Substitutions in an antibody Fv against a Truepera DUF1425 protein

The surface covered by this antibody Fv consists of strands and neighboring loops of a DUF1425 domain-containing protein from Truepera sp. It mixes aliphatic and aromatic side chains with polar and acidic ones.

Target sequence: MPLAISRTLAGLALLALSSCAFTYLPLIPEARTLPPSLDLRGSVGLIQDGDSLALHLTLREVPAADWLAVQWYDPNNRIVASESIWLDPSSAGATRVLFLPAEATWQPGLWRAVVSFQGQVVRQFSLAVEAG

Starting Fv: VH: QVQLQQSDAELVKPGASVKISCKASGYTFTSYRMHWVKQKPEQGLEWIGYIVVGTGDTKYNEKFKGKATLTADKSSSTAYMQLNSLTSEDSAVYFCKMRPPFYWGQGTTLTVSS VL: DIVMTQSQKFMSTSLGNRVSVTCKASQNIGTGVAWFQQKPGQSPKTLIYSASFRLSGVPDRFTGSGSGTDFTLTINNVQSEDLAEYFCQQLRRLPYTFGGGTKLEIK

Predicted complex (target, then binder):
């Protein structure tokens, strides 16, 4: 069937959460109205934990049940890992901790964790990691 | 539920070698590092090293280089520590632990006695 | 190597009291400390990581604090099941060294 563009875009949007193409997905029109978003104010963010990183998120408000996605960027600005956790409004008040997976090549420099919810980047955390 | 199941206690003679196993379940084995720790009652806890189980890469405490060798078998989700040239100073309880600092195996008691 | 010193080898207290177990690093380690509980004949159990973050399932009467070189594990409202030995470990720099331990007794 030659009508693959819509299905491909929907499929690519989900696949892009696992790839470098995430930042090129078009924003959904309702983002212009700025619907209630996941509230991460007061989060500690990235902490160096030995030769690994821990991302500490404080969930102040969770507006709907959906997946929170985290993409890990290394100092060369490459996505080296992606993770998702399920949230719902009852998750509000909780702290969530995610660790950089061991398959990521550890190196000093600027690391980033990009947090998305409902297809929208909510927050970016960064840490300049020192050589041990 | 995450579980680290270690092999049974060992009684061995000086000069021998022993291989302690740590079988992991309840998580993706290759996603995390496996650490090993030695405990003697009067000397406390000592970090031996870790293995990146997906790649085989290792880091050792200098005190245990040449004494301990860390390996892993991805197909059985099992990490191993071999201890060589055993002496009475190697008598201890040995733990595997997943990811600093979260989960510990039940421990394997090693007794080196003539 | 970074030396982790727990100057109190033994502590004694009564049920319901508050106790503080201290740990000092020989150099600045930021918040790179974990705390463990070990009961006789058992493996250690992790309580706190990154100085202050309590693991799921650990009672909220356990709190961790400190940064740099001085770290504290505080146990509020001590319970009978808190009879154990408590260790710190630094996780900032290889090798990941442990404190000598503090044994808590309950009168």

Residues are numbered sequentially along each chain, rather than by an antibody convention. All structures and outcomes here were computed, and none was measured in an experiment.

In the starting model, heavy-chain F102 and light-chain Y49 and F53 covered a patch formed by target V44, I47, H56 and F99. Heavy-chain R33 and Y50 and light-chain Y96 made polar contacts with target D51, while heavy-chain S31 shared a backbone hydrogen bond with target A102.

The first candidate, light-chain R to Q at position 92, was about level with the start by the score and was not kept. In CDR-L3, arginine had formed a salt bridge with target E130 and a hydrogen bond with Q48, whereas neutral glutamine only grazed Q48. Light-chain Y96 also lost its bond to target D51. The contacts do not explain why these losses cost so little.

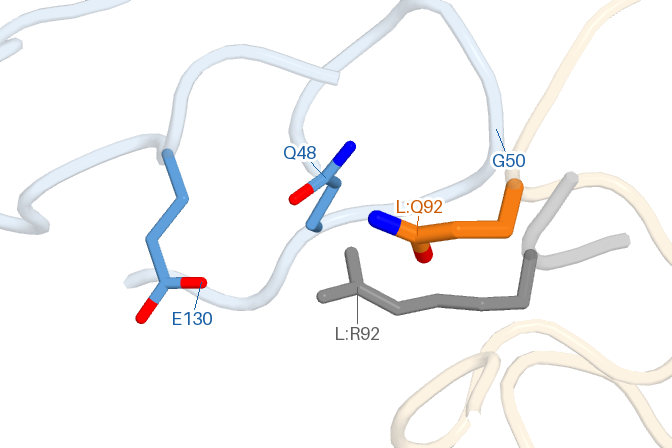
Light-chain R to Q at position 92 near target Q48, G50 and E130, with the old side chain gray, the new one orange and target residues blue. Throughout, dashed lines are the polar contacts of just the one model drawn; a bond that most other predictions lack is treated as absent in the text.

Heavy-chain R to M at position 99 with F to I at position 102 came out behind in the prediction. Of these CDR-H3 residues, arginine had no stable contact, while phenylalanine rested against target F99. The candidate could not be placed reliably, so lost aromatic packing is only a possible cause.

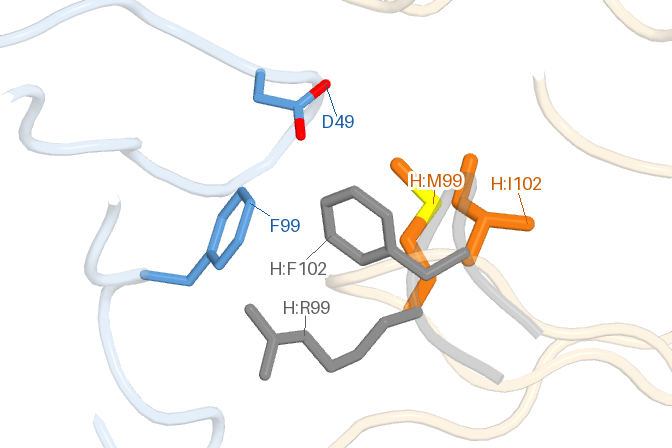
Heavy-chain R to M at position 99 and F to I at position 102, with target D49 and F99.

Combining heavy-chain Y to T at position 50 with light-chain Y to A at position 49 and L to I at position 91 left the score essentially unchanged. Threonine lost the tyrosine's hydrogen bond to target D51, and alanine merely brushed target F99 where a ring had covered H56 and F99. Isoleucine gained packing against target D49 and a backbone bond with G50. The Fv sat differently, which may have offset the losses, and the start remained the best design so far.

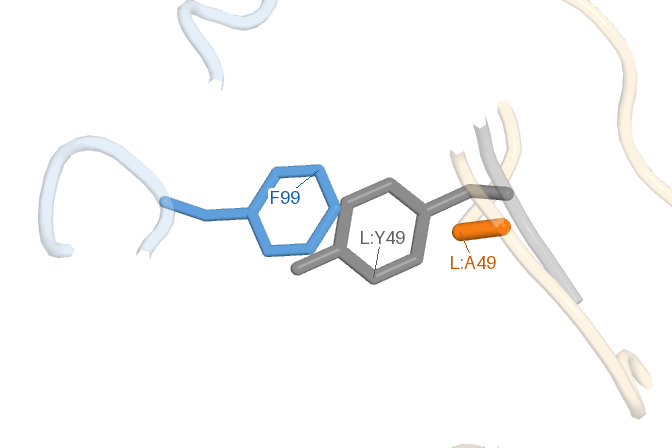
Light-chain Y to A at position 49 beside target F99, with the old binder superimposed on the new pose.

Heavy-chain R to F at position 33 with P to A at position 100 was predicted to impair binding severely. The CDR-H1 arginine had paired with target D51, and the proline had no persistent partner. Phenylalanine cannot complement a carboxylate's charge, but without a dependable structure the blame could not be divided.

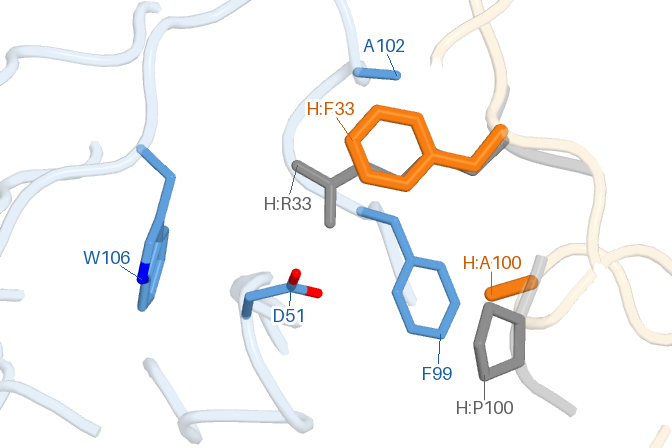
Heavy-chain R to F at position 33 and P to A at position 100, overlaid on the earlier pose with target D51, F99, A102 and W106.

Heavy-chain P to H at position 100, alone, was far superior by the score and became the best design so far. Histidine lay against target F99, plausibly adding a flat ring to the aromatic patch; removing proline may also have freed CDR-H3. Heavy-chain S31 traded its backbone bond with target A102 for contact with E103, and heavy-chain R33 lost its salt bridge, which was evidently dispensable here.

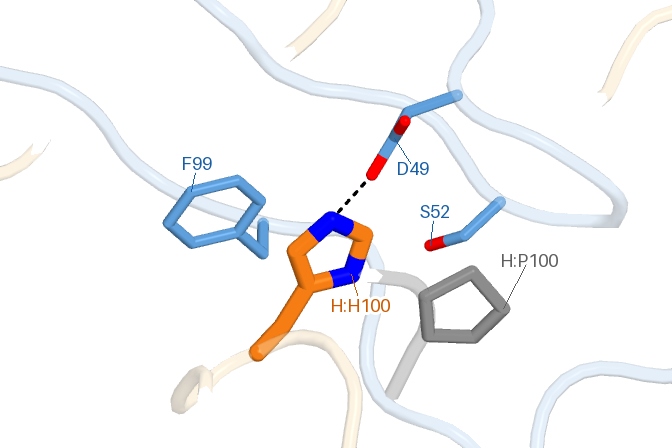
Heavy-chain P to H at position 100 near target D49, S52 and F99, with the old binder superimposed on the new pose.

Heavy-chain F to K at position 102 with light-chain Y to Q at position 49 was predicted to destabilize the complex greatly. Both rings had touched target F99, and the framework tyrosine had also packed against and hydrogen-bonded to target H56. No trustworthy arrangement emerged, perhaps because flexible polar chains covered this patch poorly.

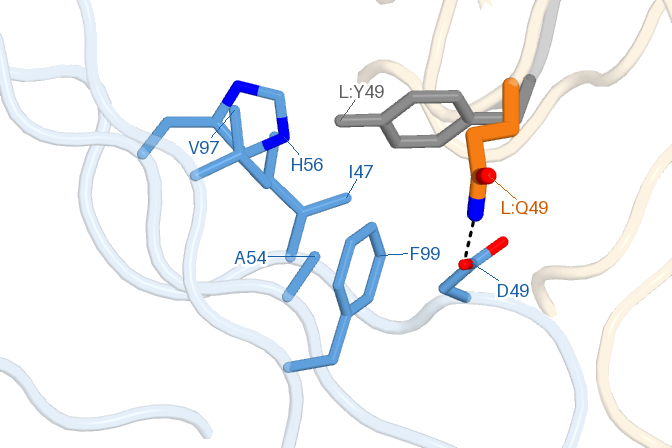
Light-chain Y to Q at position 49, with target residues including H56, V97 and F99.

A candidate with heavy-chain H to P at position 100, plus light-chain S to K at position 52 and R to F at position 92, was inferior by the score. Phenylalanine exchanged the salt bridge to target E130 for contact with G132, and lysine, like serine, found no partner. Heavy-chain R33 regained its salt bridge to target D51, while heavy-chain Y50 lost its bond there. The restored proline also touched target F99, so that contact alone may not explain histidine's advantage.

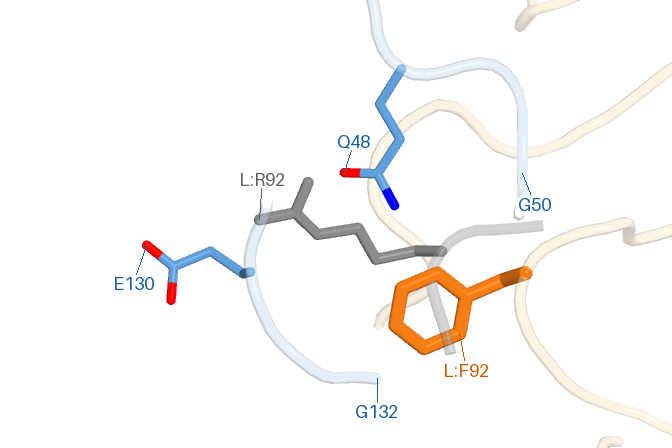
Light-chain R to F at position 92, with target Q48, G50, E130 and G132.

Heavy-chain Y to F at position 50 and F to Y at position 102, with light-chain R to E at position 93, came out behind in the prediction. The new tyrosine stayed against target F99 and added a hydrogen bond to D49. However, removing the hydroxyl at heavy-chain position 50 ended its contact with target D51, and glutamate lost arginine's bond to the target G132 backbone. Amid other shifts, these losses may have outweighed the gains.

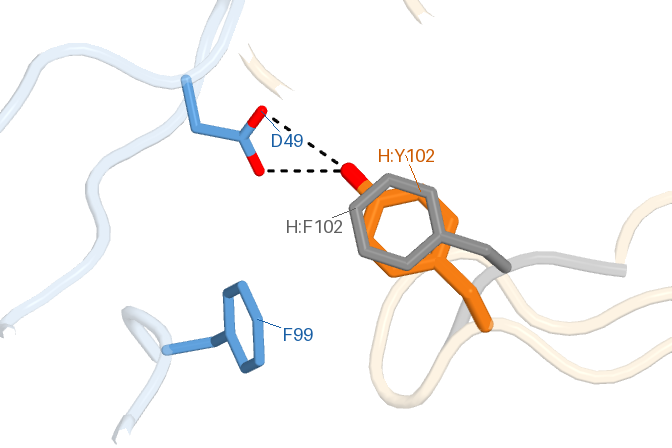
Heavy-chain F to Y at position 102, with target D49 and F99.

In the light chain, S to A at position 50, F to L at position 53 and Y to I at position 96 were together far inferior by the score. In CDR-L2, serine had touched target I47, and phenylalanine V44, I47 and H56. The CDR-L3 tyrosine had bonded to both the backbone and side chain of target D51, which an isoleucine side chain cannot do. The candidate's own contacts were too uncertain to read.

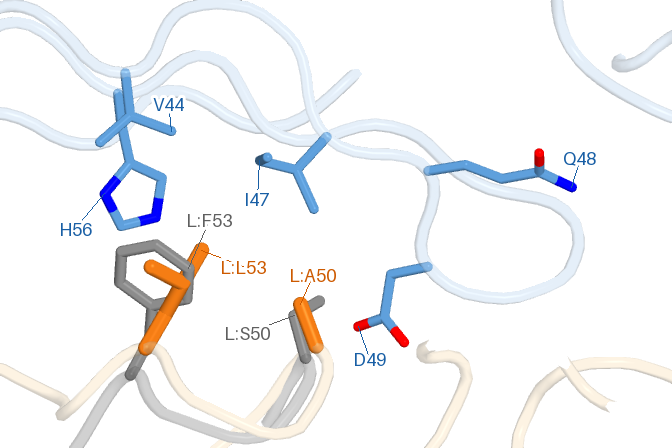
Light-chain F to L at position 53 and S to A at position 50, with target residues including V44, I47 and H56.

Heavy-chain V to P at position 52, with light-chain F to L at position 53 and L to E at position 91, was predicted to impair binding sharply. Valine had contacted target A102, and light-chain L91 had shared a backbone bond with target G50. No reliable placement resulted. Possible causes include the missing ring, a constrained CDR-H2 and a negative charge near target D49 and D51.

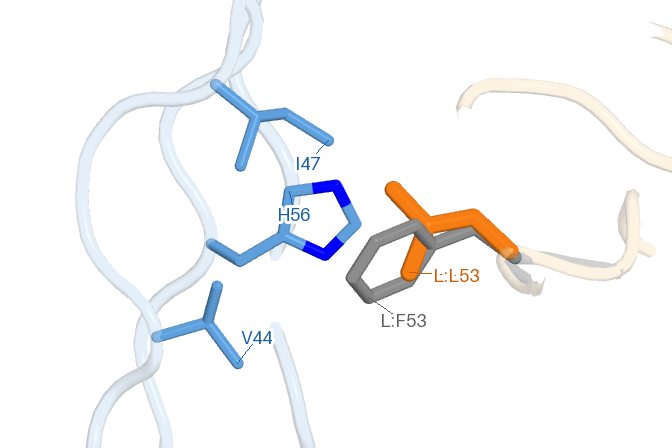
Light-chain F to L at position 53, overlaid on the earlier pose with target V44, I47 and H56.

Light-chain F to N at position 53 with L to F at position 91 fell far behind in the prediction, again without a clear binding geometry. Small, polar asparagine would be a poor cover for target V44 and I47, although added bulk beside target G50 could also have contributed.

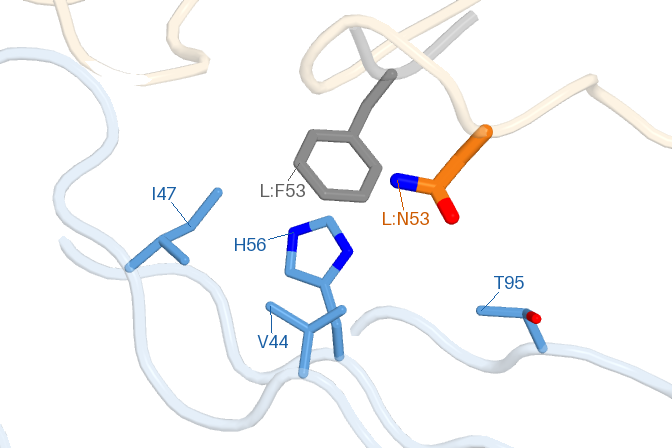
Light-chain F to N at position 53, with target V44, I47, H56 and T95.

Heavy-chain R to Q at position 99 with light-chain Y to W at position 49 was predicted to destabilize the complex. This arginine had by now formed a salt bridge with target D49, which glutamine reduced to a hydrogen bond. Tryptophan spread across target I47, D49, A54, V97 and F99 but gave up H56, and light-chain R92 and R93 lost their bonds to target E130 and G132. Broader packing apparently did not repay the polar losses.

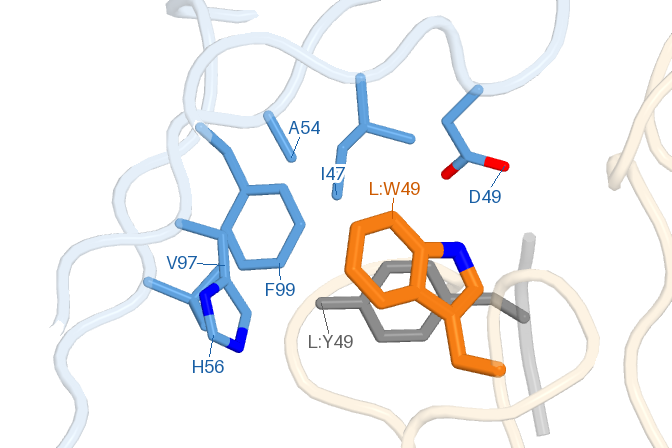
Light-chain Y to W at position 49, with target I47, D49, A54, H56, V97 and F99.

Heavy-chain H to P at position 100, with light-chain T to D at position 31 and R to F at position 92, proved far inferior by the score. It removed the histidine beside target F99 and the charge paired with target E130; the CDR-L1 threonine had no lasting contact. The model was too uncertain to explain the size of the drop.

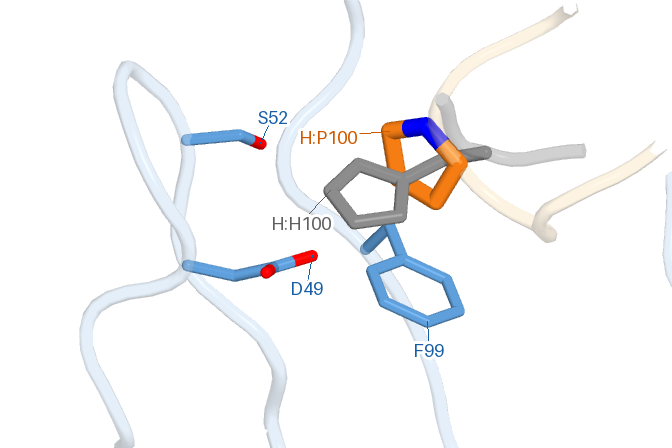
Heavy-chain H to P at position 100, with target D49, S52 and F99.

The single substitution of light-chain S to P at position 50 was predicted to destabilize the complex strongly. Serine had sat against target I47. Proline restricts the backbone and may have distorted CDR-L2 between light-chain Y49 and F53, though no credible structure was available to show this.

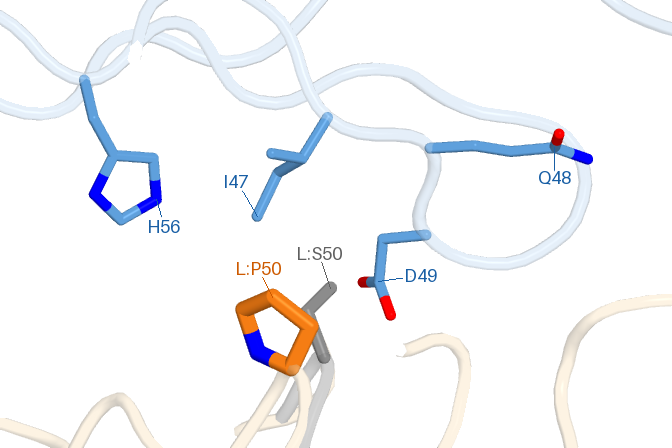
Light-chain S to P at position 50, overlaid on the earlier pose with target I47, Q48, D49 and H56.

Heavy-chain T to R at position 55 with light-chain T to E at position 31 came out ahead in the prediction, and both were carried forward. Neither threonine had engaged the target consistently, nor did the glutamate. The long CDR-H2 arginine reached a target loop, hydrogen-bonding to T105 and the backbone of A102 and E103. It was the likelier contributor, though never tested alone. Elsewhere, heavy-chain K59 gained a salt bridge with target D51, and light-chain L91 lost its backbone bond.

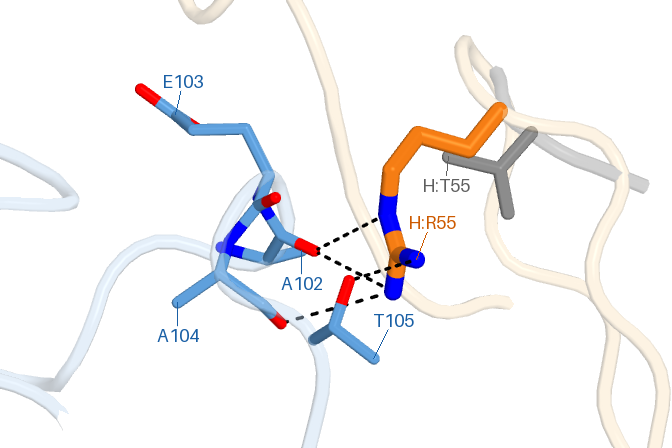
Heavy-chain T to R at position 55, with target A102, E103, A104 and T105.

Light-chain G to S at position 32, S to R at position 52 and L to K at position 94 were together predicted to improve binding, and were kept. None of the old residues had a stable contact. The new serine bonded to the target Q48 backbone, arginine skimmed target V44, and lysine formed a salt bridge with target D51 as heavy-chain K59 lost its own. Light-chain E31 also settled against target I47. Better polar matching is a plausible explanation, but no substitution was isolated.

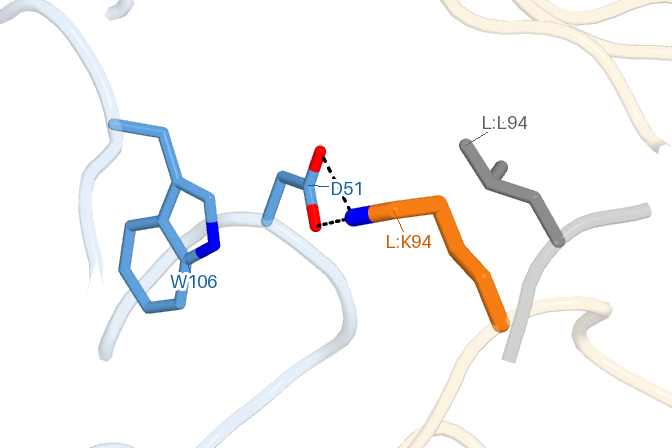
Light-chain L to K at position 94, with target D51 and W106.

That candidate was the best overall, far superior to the start by the score and with a confidently modelled interface. It carried the new heavy-chain residues R55 and H100 and light-chain residues E31, S32, R52 and K94.

Final Fv: VH: QVQLQQSDAELVKPGASVKISCKASGYTFTSYRMHWVKQKPEQGLEWIGYIVVGRGDTKYNEKFKGKATLTADKSSSTAYMQLNSLTSEDSAVYFCKMRHPFYWGQGTTLTVSS VL: DIVMTQSQKFMSTSLGNRVSVTCKASQNIGESVAWFQQKPGQSPKTLIYSARFRLSGVPDRFTGSGSGTDFTLTINNVQSEDLAEYFCQQLRRKPYTFGGGTKLEIK

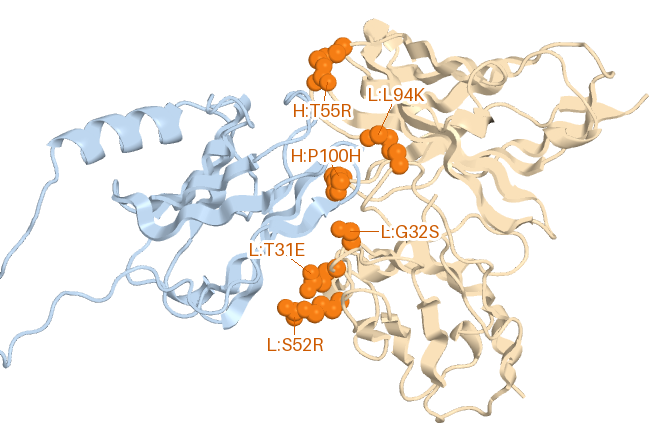
The whole final complex, with the target pale blue, the binder pale orange and side chains that differ from the start as orange spheres.

Against this target, the predictions favor rings over the hydrophobic patch: heavy-chain H100 and F102 on target F99, light-chain Y49 across target H56, V97 and F99, and light-chain F53 by target V44 and H56. Only the histidine's benefit was shown in isolation. Every candidate lacking light-chain F53 fell far behind, although each carried other substitutions.

Around that patch, they favor positive charges and hydrogen-bond donors. Heavy-chain R99 faced target D49, while heavy-chain R33 and Y50 and light-chain K94 and Y96 surrounded target D51. Heavy-chain R55 and light-chain S32 engaged target backbone, and the salt bridge from light-chain R92 to target E130 appeared optional in the starting design. The predictions argue against proline at light-chain position 50 or heavy-chain position 100 and, more tentatively, against stripping out the central rings or trading polar contacts for bulk.